Side-chain edits in a minibinder designed against Selenoprotein F

The target is Selenoprotein F from Rhabditida.

Target sequence: MTSAAFQLFTVLLIFFQIPQPVLCGNKSLSQCRDAGFNSETLQCSSCNELPQFHLDQLVDDCNACCTPDESENQHEKYPLAHIEICECNLARFPQVQAFVKSDMVNQWGSHVKVRHVRGTLPTIKLKDVYGETQQTMNIEKWDTDTITEFLNAWIDY

Starting minibinder sequence: SMSEEEYERVKQEIIQAVEDVRETGIYTEEDRDRLKIMMIQLGIDSGLTGAIDRRARMLREEYLRNQ

A model of the two together, with the target as the first chain:
């Protein structure tokens, strides 16, 4: 009786042919970036800013790409940021390298510090008054203007 | 600090710049950079900086398709 082997094969084909009825619930970081959203910094409440620009059609994509945790209050700023880099790979990230190696990084005085962490990809950590990390942002694909704008928005200096 | 009137003016400039792409099919890197600056002036979440760019690129594609 070969029917058990055929039925197992048929059931497996049916499972593979049953459509995934839901697209992956969340888009990947690269899919979101291609759609124009920086999902590492985008808060879901910010998606409500789109209708004022007549961009209501983007709201669903925005909500699929936003950061759903409450992680930060939008009005709260932090006294410290550490920019973590590794000299071992920094040349692979020329915008980050330009930022940390120039006077641009000095705009916030002691509120922004460059830290060397072996093996790290370029990262910003926002810290409270006790030095505890509250937010962590991967910045390897950021340009110098984006880094500047982020620090201006999130550092209390 | 931006006044309510200045905020509304910059907001309308963003809306009009995007609408102009629908009508002309012209959207350059300079246009993109100006839109980004206007969003920053309004304090728009930096996570949205590419959303208006993508919309303008889609409108340019629609213009070209409808020629």
């Amino acid at each position: 009786m070969t029917s058990a082997a055929f039925q197992l094969f048929t059931v497996l084909l049916i499972f593979f042919q049953i459509p995934q009825p839901v697209l992956c619930g969340n888009k990947s970081l690269s899919q979101c970036r291609d759609a124009g959203f920086n999902s590492e910094t985008l808060q879901c409440s910010s998606c409500n800013e789109l209708p004022q620009f007549h961009l209501d059609q983007l709201v669903d994509d925005c909500n699929a790409c936003c950061t759903p945790d409450e992680s930060e209050n939008q009005h709260e700023k932090y006294p410290l940021a550490h920019i973590e880099i590794c000299e071992c790979n920094l040349a692979r990230f020329p915008q980050v390298q330009a930022f940390v190696k120039s006077d641009m990084v000095n705009q916030w005085g002691s509120h922004v510090k460059v830290r060397h962490v072996r093996g790290t990809l370029p990262t910003i950590k926002l810290k409270d008054v006790y030095g505890e990390t509250q937010q962590t942002m991967n910045i390897e694909k950021w340009d110098t203007d984006t880094i500047t704008e982020f620090l201006n928005a999130w550092i209390d200096y | 600090s931006m006044s309510e009137e200045e905020y509304e003016r910059v907001k309308q400039e963003i809306i009009q710049a995007v609408e102009d792409v629908r009508e002309t099919g012209i959207y350059t890197e300079e246009d993109r950079d100006r839109l980004k600056i206007m969003m920053i002036q309004l304090g728009i979440d930096s996570g949205l900086t590419g959303a208006i760019d993508r919309r303008a690129r889609m409108l340019r594609e629609e213009y070209l398709r409808n020629q």

All structures and binding outcomes described here are computational predictions, which experiments would have to confirm.

The first design carries A51W, in helix 3 of the binder, and underperforms the starting sequence in silico. Ala51 rests against target Phe37, and its backbone forms a hydrogen bond with that of target Gly36. With tryptophan, no reliable binding mode is predicted. The two backbones probably approach too closely to leave room for an indole ring. The starting sequence remains the current lead.

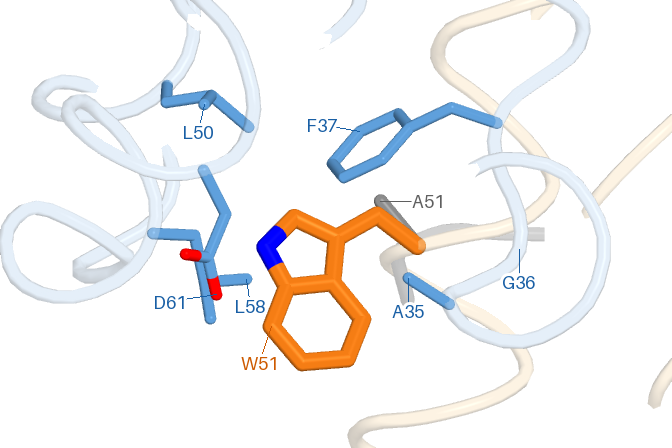
The A51W edit near target Gly36, Phe37, Leu50 and Leu58, with the old side chain in gray, the new one in orange and target residues in blue. In every panel, a dashed line is a polar contact in that particular model; the text follows the consensus of the predictions, so the two can differ.

G47L, near the start of helix 3, is predicted to be harmful. Binder Gly47 makes a main-chain hydrogen bond with the backbone of target Asn38, whereas the leucine variant cannot be placed on the target with confidence. Glycine has no side chain, which may be what allows the chains to meet here. The edit is not kept.

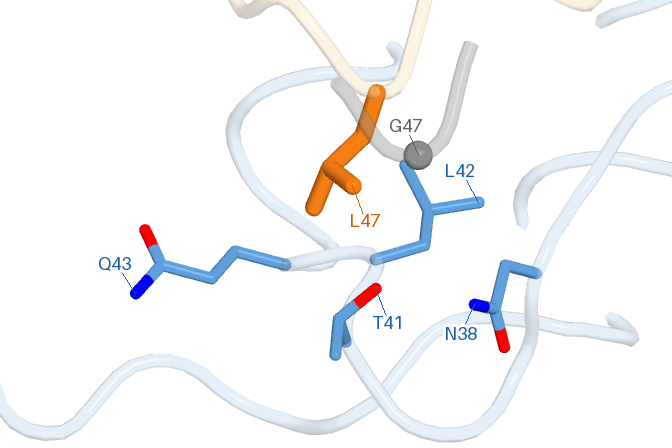
The G47L edit with target Asn38, Thr41, Leu42 and Gln43.

With A51T, predicted binding is essentially unchanged. Thr51 preserves the backbone hydrogen bond to target Gly36 and the contact with Phe37, and also lies against target Gly36 and Leu58. A small branched side chain thus appears to fit, although the added contacts bring no clear benefit. The current lead keeps its alanine.

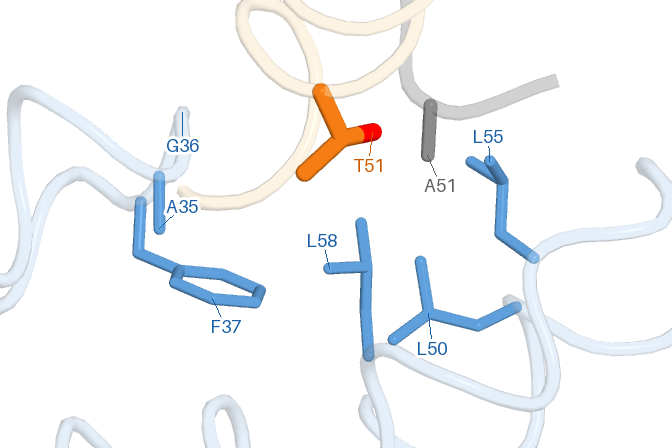
The A51T edit with target Gly36, Phe37 and Leu58.

The design with I40K, in helix 2, is superior by the score. Neither isoleucine nor lysine makes a persistent contact with the target from this position. Elsewhere, binder Ile52 gains a contact with target Leu50, and binder Leu48 loses one with target Glu49. A charged side chain may suit a position outside the interface better than a hydrophobic one, but direct contacts do not explain the result. This design becomes the current lead.

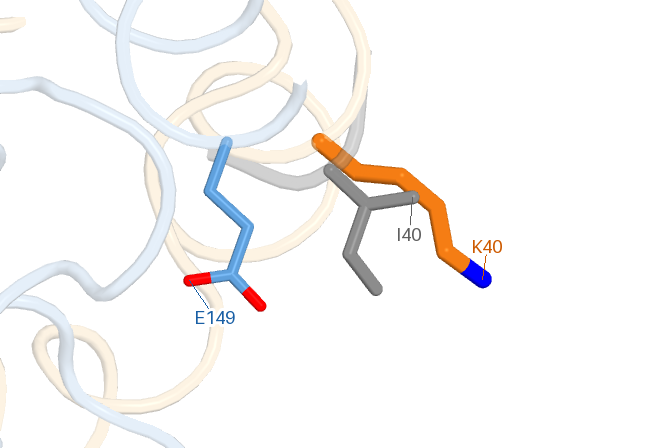
The I40K edit with target Glu149.

G50N, in helix 3, greatly reduces predicted binding. Gly50 only grazes target Gly36. Asn50 forms a hydrogen bond with target Thr146, but binder Asp45 loses both its contact with target Leu42 and its hydrogen bond to the backbone of target Gln43. The bond between binder Gly47 and target Asn38 also disappears. The added side chain seems to displace this stretch of the binder, at a cost that the new bond does not repay. Gly50 is retained.

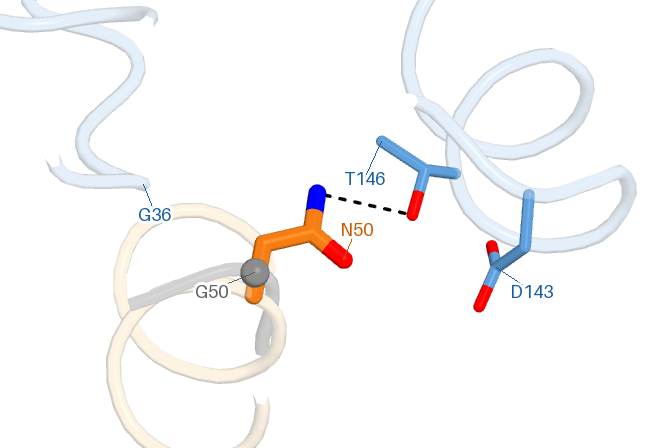
The G50N edit with target Gly36, Asp143 and Thr146, the old binder superimposed on the new pose.

In helix 1, Y7Q gives a design that is inferior by the score. Tyr7 brushes target Gln52, while Gln7 has no lasting partner. Binder Lys11 gains a hydrogen bond to target Gln52, but binder Ala51, Ile52 and Arg55 lose their packing against target Gly36, Leu50 and Gln57, respectively. Because these losses lie in helix 3, the aromatic ring may act indirectly, by influencing how the binder is seated. The tyrosine stays.

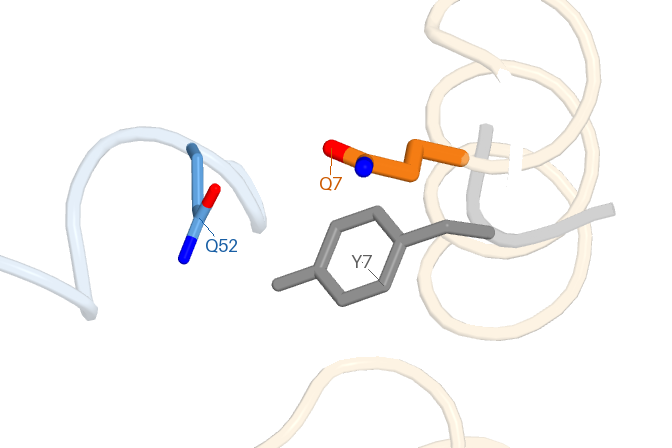
The Y7Q edit with target Gln52.

I44T, in the loop between helices 2 and 3, is predicted to be very harmful. Ile44 lies against target Phe53, as do binder Lys11, Ile14, Ile15 and Leu42. The threonine variant yields no dependable model of the complex. Threonine is branched like isoleucine, but it is smaller and carries a hydroxyl group, so it probably disrupts the nonpolar enclosure around the target's ring. The edit is discarded.

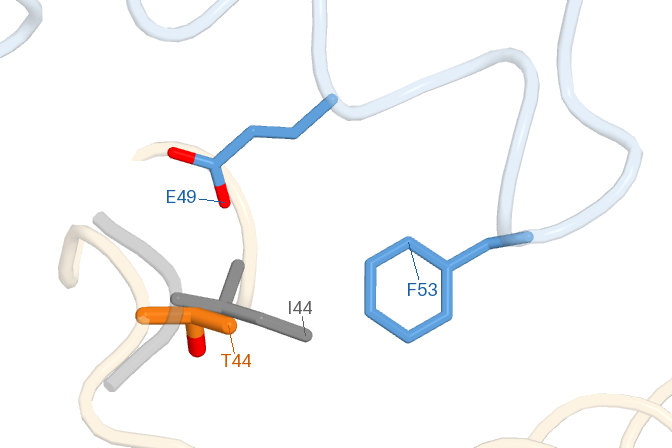
The I44T edit with target Glu49 and Phe53.

The design with V18I, in helix 1, outperforms the current lead in silico. Val18 scarcely reaches target Leu55, whereas isoleucine, larger by one carbon, packs against it. In addition, binder Tyr7 gains a hydrogen bond to target Gln52, and target Glu49 now contacts binder Ile44 and forms a hydrogen bond with the backbone of binder Asp45. Filling a small hydrophobic gap is a plausible source of the gain. V18I is carried forward together with I40K.

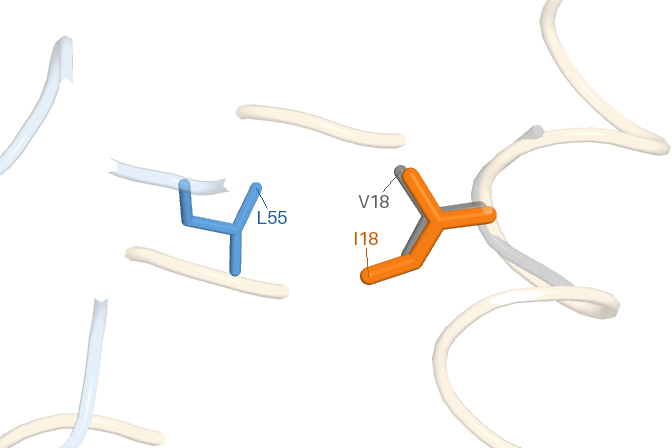
The V18I edit with target Leu55.

A51L is far inferior to the current lead by the score. Leu51 still touches target Phe37 and extends to Leu50, Leu58 and Cys62, but it lacks alanine's backbone hydrogen bond to target Gly36. Binder Ile52, Arg54 and Arg55 gain interactions with target Phe53, Ala35 and Leu58, respectively. In the binder loop, however, Ile44 parts from target Glu49, and Asp45 from target Leu42 and Gln43. The larger residue appears to fit only by shifting the binder, and the extra packing does not compensate. Ala51 is kept.

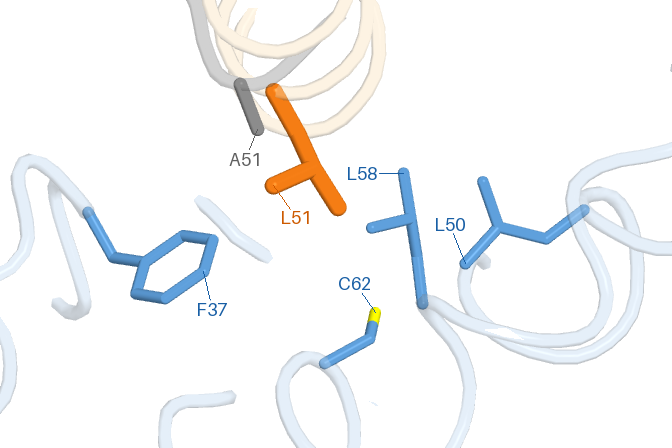
The A51L edit with target Phe37, Leu50, Leu58 and Cys62, the old binder superimposed on the new pose.

I14F, in helix 1, improves predicted binding. Ile14 contacts only target Phe53, while Phe14 reaches both Phe53 and Leu55. The hydrogen bond to target Gln52 passes from binder Tyr7 to Lys11, and the interactions of binder Ile44 and Asp45 with target Glu49 are lost. The broad aromatic ring probably covers this hydrophobic patch well enough to outweigh those losses. The edit joins I40K and V18I in the current lead.

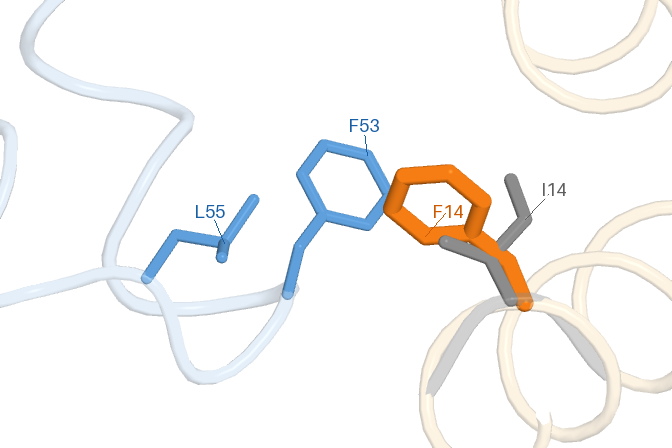
The I14F edit with target Phe53 and Leu55, the old binder superimposed on the new pose.

The A51Q design underperforms by a wide margin in silico. Gln51 keeps the backbone hydrogen bond to target Gly36 and the contact with Phe37, but no longer packs against Gly36, and binder Lys11 loses its hydrogen bond to target Gln52. These modest changes do not fully account for so large an effect. A long polar side chain may be costly to accommodate in a confined, largely nonpolar site, in keeping with the poor results for the other large residues here. The current lead is unaltered.

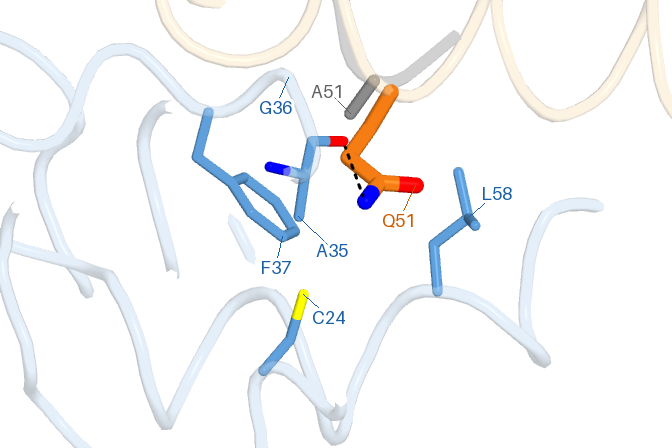
The A51Q edit with target Ala35, Gly36, Phe37 and Leu58.

L42I, in helix 2, is predicted to be harmless but offers no advantage. Leucine and isoleucine both rest against target Phe53, which suggests that this part of the enclosure needs a nonpolar side chain of about this size and is insensitive to where it branches. Leu42 remains in place.

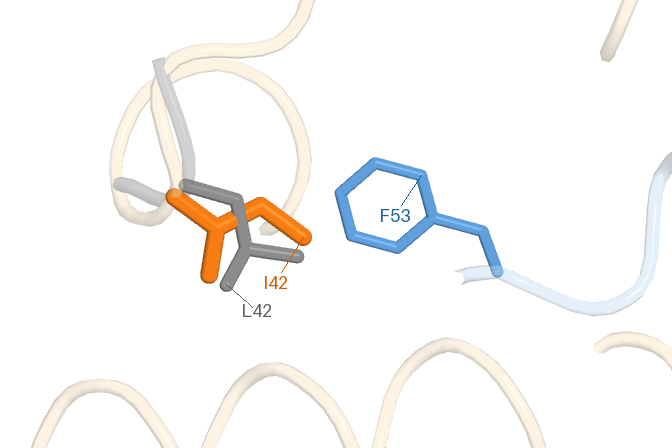
The L42I edit with target Phe53.

R55K, in helix 3, leaves predicted binding about the same. Lysine lies along target Gln57 just as arginine does. Both residues are long, flexible and positively charged, and the guanidinium group of arginine appears to contribute nothing essential. The edit is not adopted.

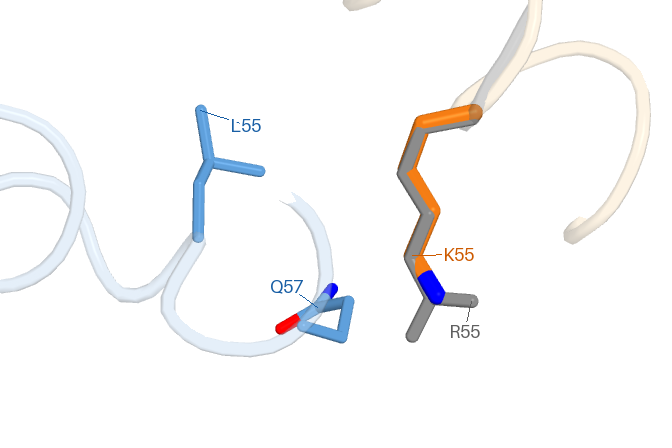
The R55K edit with target Leu55 and Gln57.

At the same position, R55H performs on a par with the current lead in silico. His55 keeps the contact with target Gln57, adds a hydrogen bond to it and also touches target Leu58. The new bond may merely replace one that these polar groups would make with water, which would explain why a richer set of contacts brings no evident gain. Arg55 is retained.

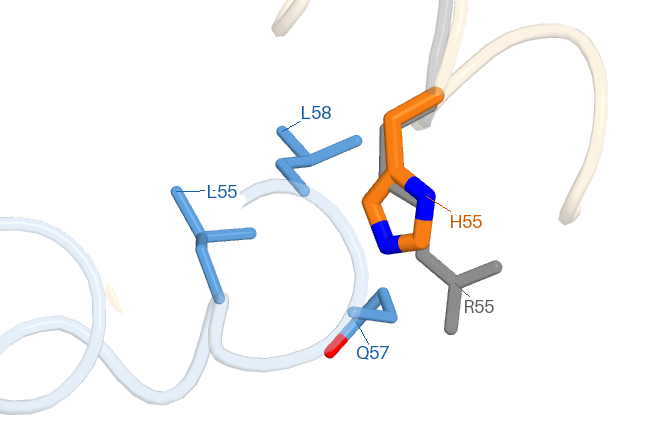
The R55H edit with target Leu55, Gln57 and Leu58.

S46P, at the beginning of helix 3, is roughly neutral by the score. Ser46 makes only glancing contact with target Thr41 and Glu149, and Pro46 has no consistent contact with the target. Proline is often tolerated in the first turn of a helix, and there seems to be little interaction to lose here. The current lead keeps the serine.

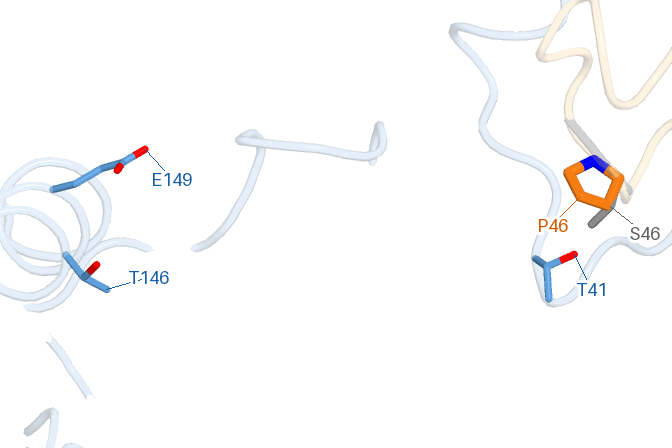
The S46P edit with target Thr41, Thr146 and Glu149.

With R54N, in helix 3, predicted binding shows no appreciable change. Arg54 leans on target Ala35, whereas the shorter Asn54 forms hydrogen bonds with the backbone of target Asp34 and Ala35. The two ways of engaging this part of the target appear to be of similar value, and the edit is not carried forward.

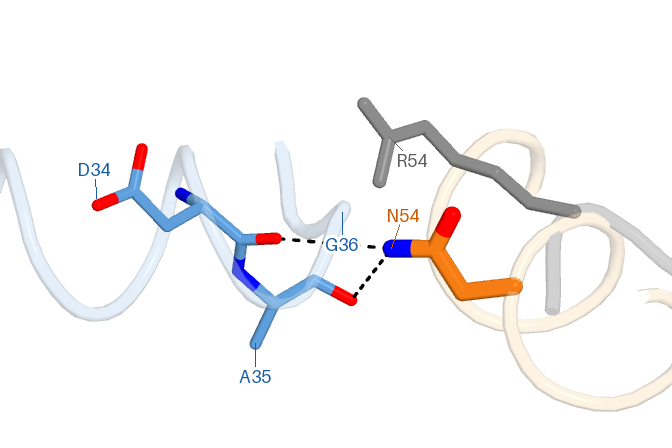
The R54N edit with target Asp34, Ala35 and Gly36.

The best design of the series combines I14F, V18I and I40K. It is far superior to the starting sequence by the score, and its interface is predicted with confidence.

Final minibinder sequence: SMSEEEYERVKQEFIQAIEDVRETGIYTEEDRDRLKIMMKQLGIDSGLTGAIDRRARMLREEYLRNQ

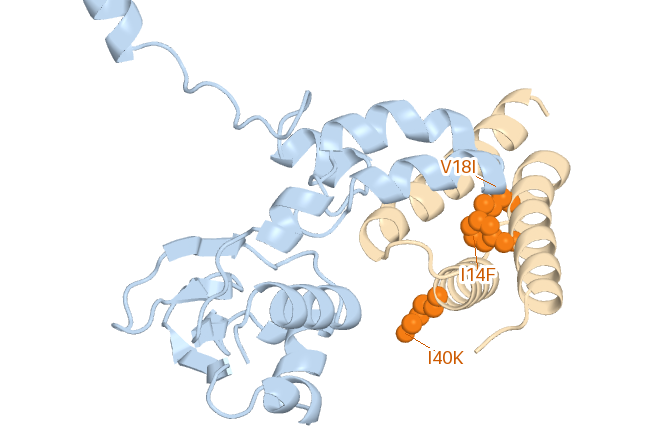
The whole final complex, with the target in pale blue, the binder in pale orange and the side chains changed by I14F, V18I and I40K as orange spheres.

Taken together, the predictions favor a binder that wraps target Phe53 and Leu55 in nonpolar surface. Binder Lys11, Phe14, Ile15, Leu42 and Ile44 surround the former, while Phe14, Ile18 and Ile52 cover the latter. Somewhat larger hydrophobic residues are predicted to help at binder positions 14 and 18, and position 42 accepts either leucine or isoleucine. Position 44 is best kept hydrophobic, judging from the large penalty for threonine. Tyrosine is preferred to glutamine at position 7, and lysine to isoleucine at position 40, possibly for indirect reasons.

The predictions also favor a close backbone approach to the target loop that runs from Gly36 to Gln43. Binder Asp45, Gly47 and Ala51 supply the hydrogen bonds there, and Leu48 adds hydrophobic packing. This region calls for small residues, namely glycine at binder positions 47 and 50 and alanine or threonine at 51, whereas positions 46, 54 and 55 tolerate the replacements tried. Bulkier side chains at 47, 50 and 51 are best avoided, since those tried reduce predicted binding even when they create new contacts.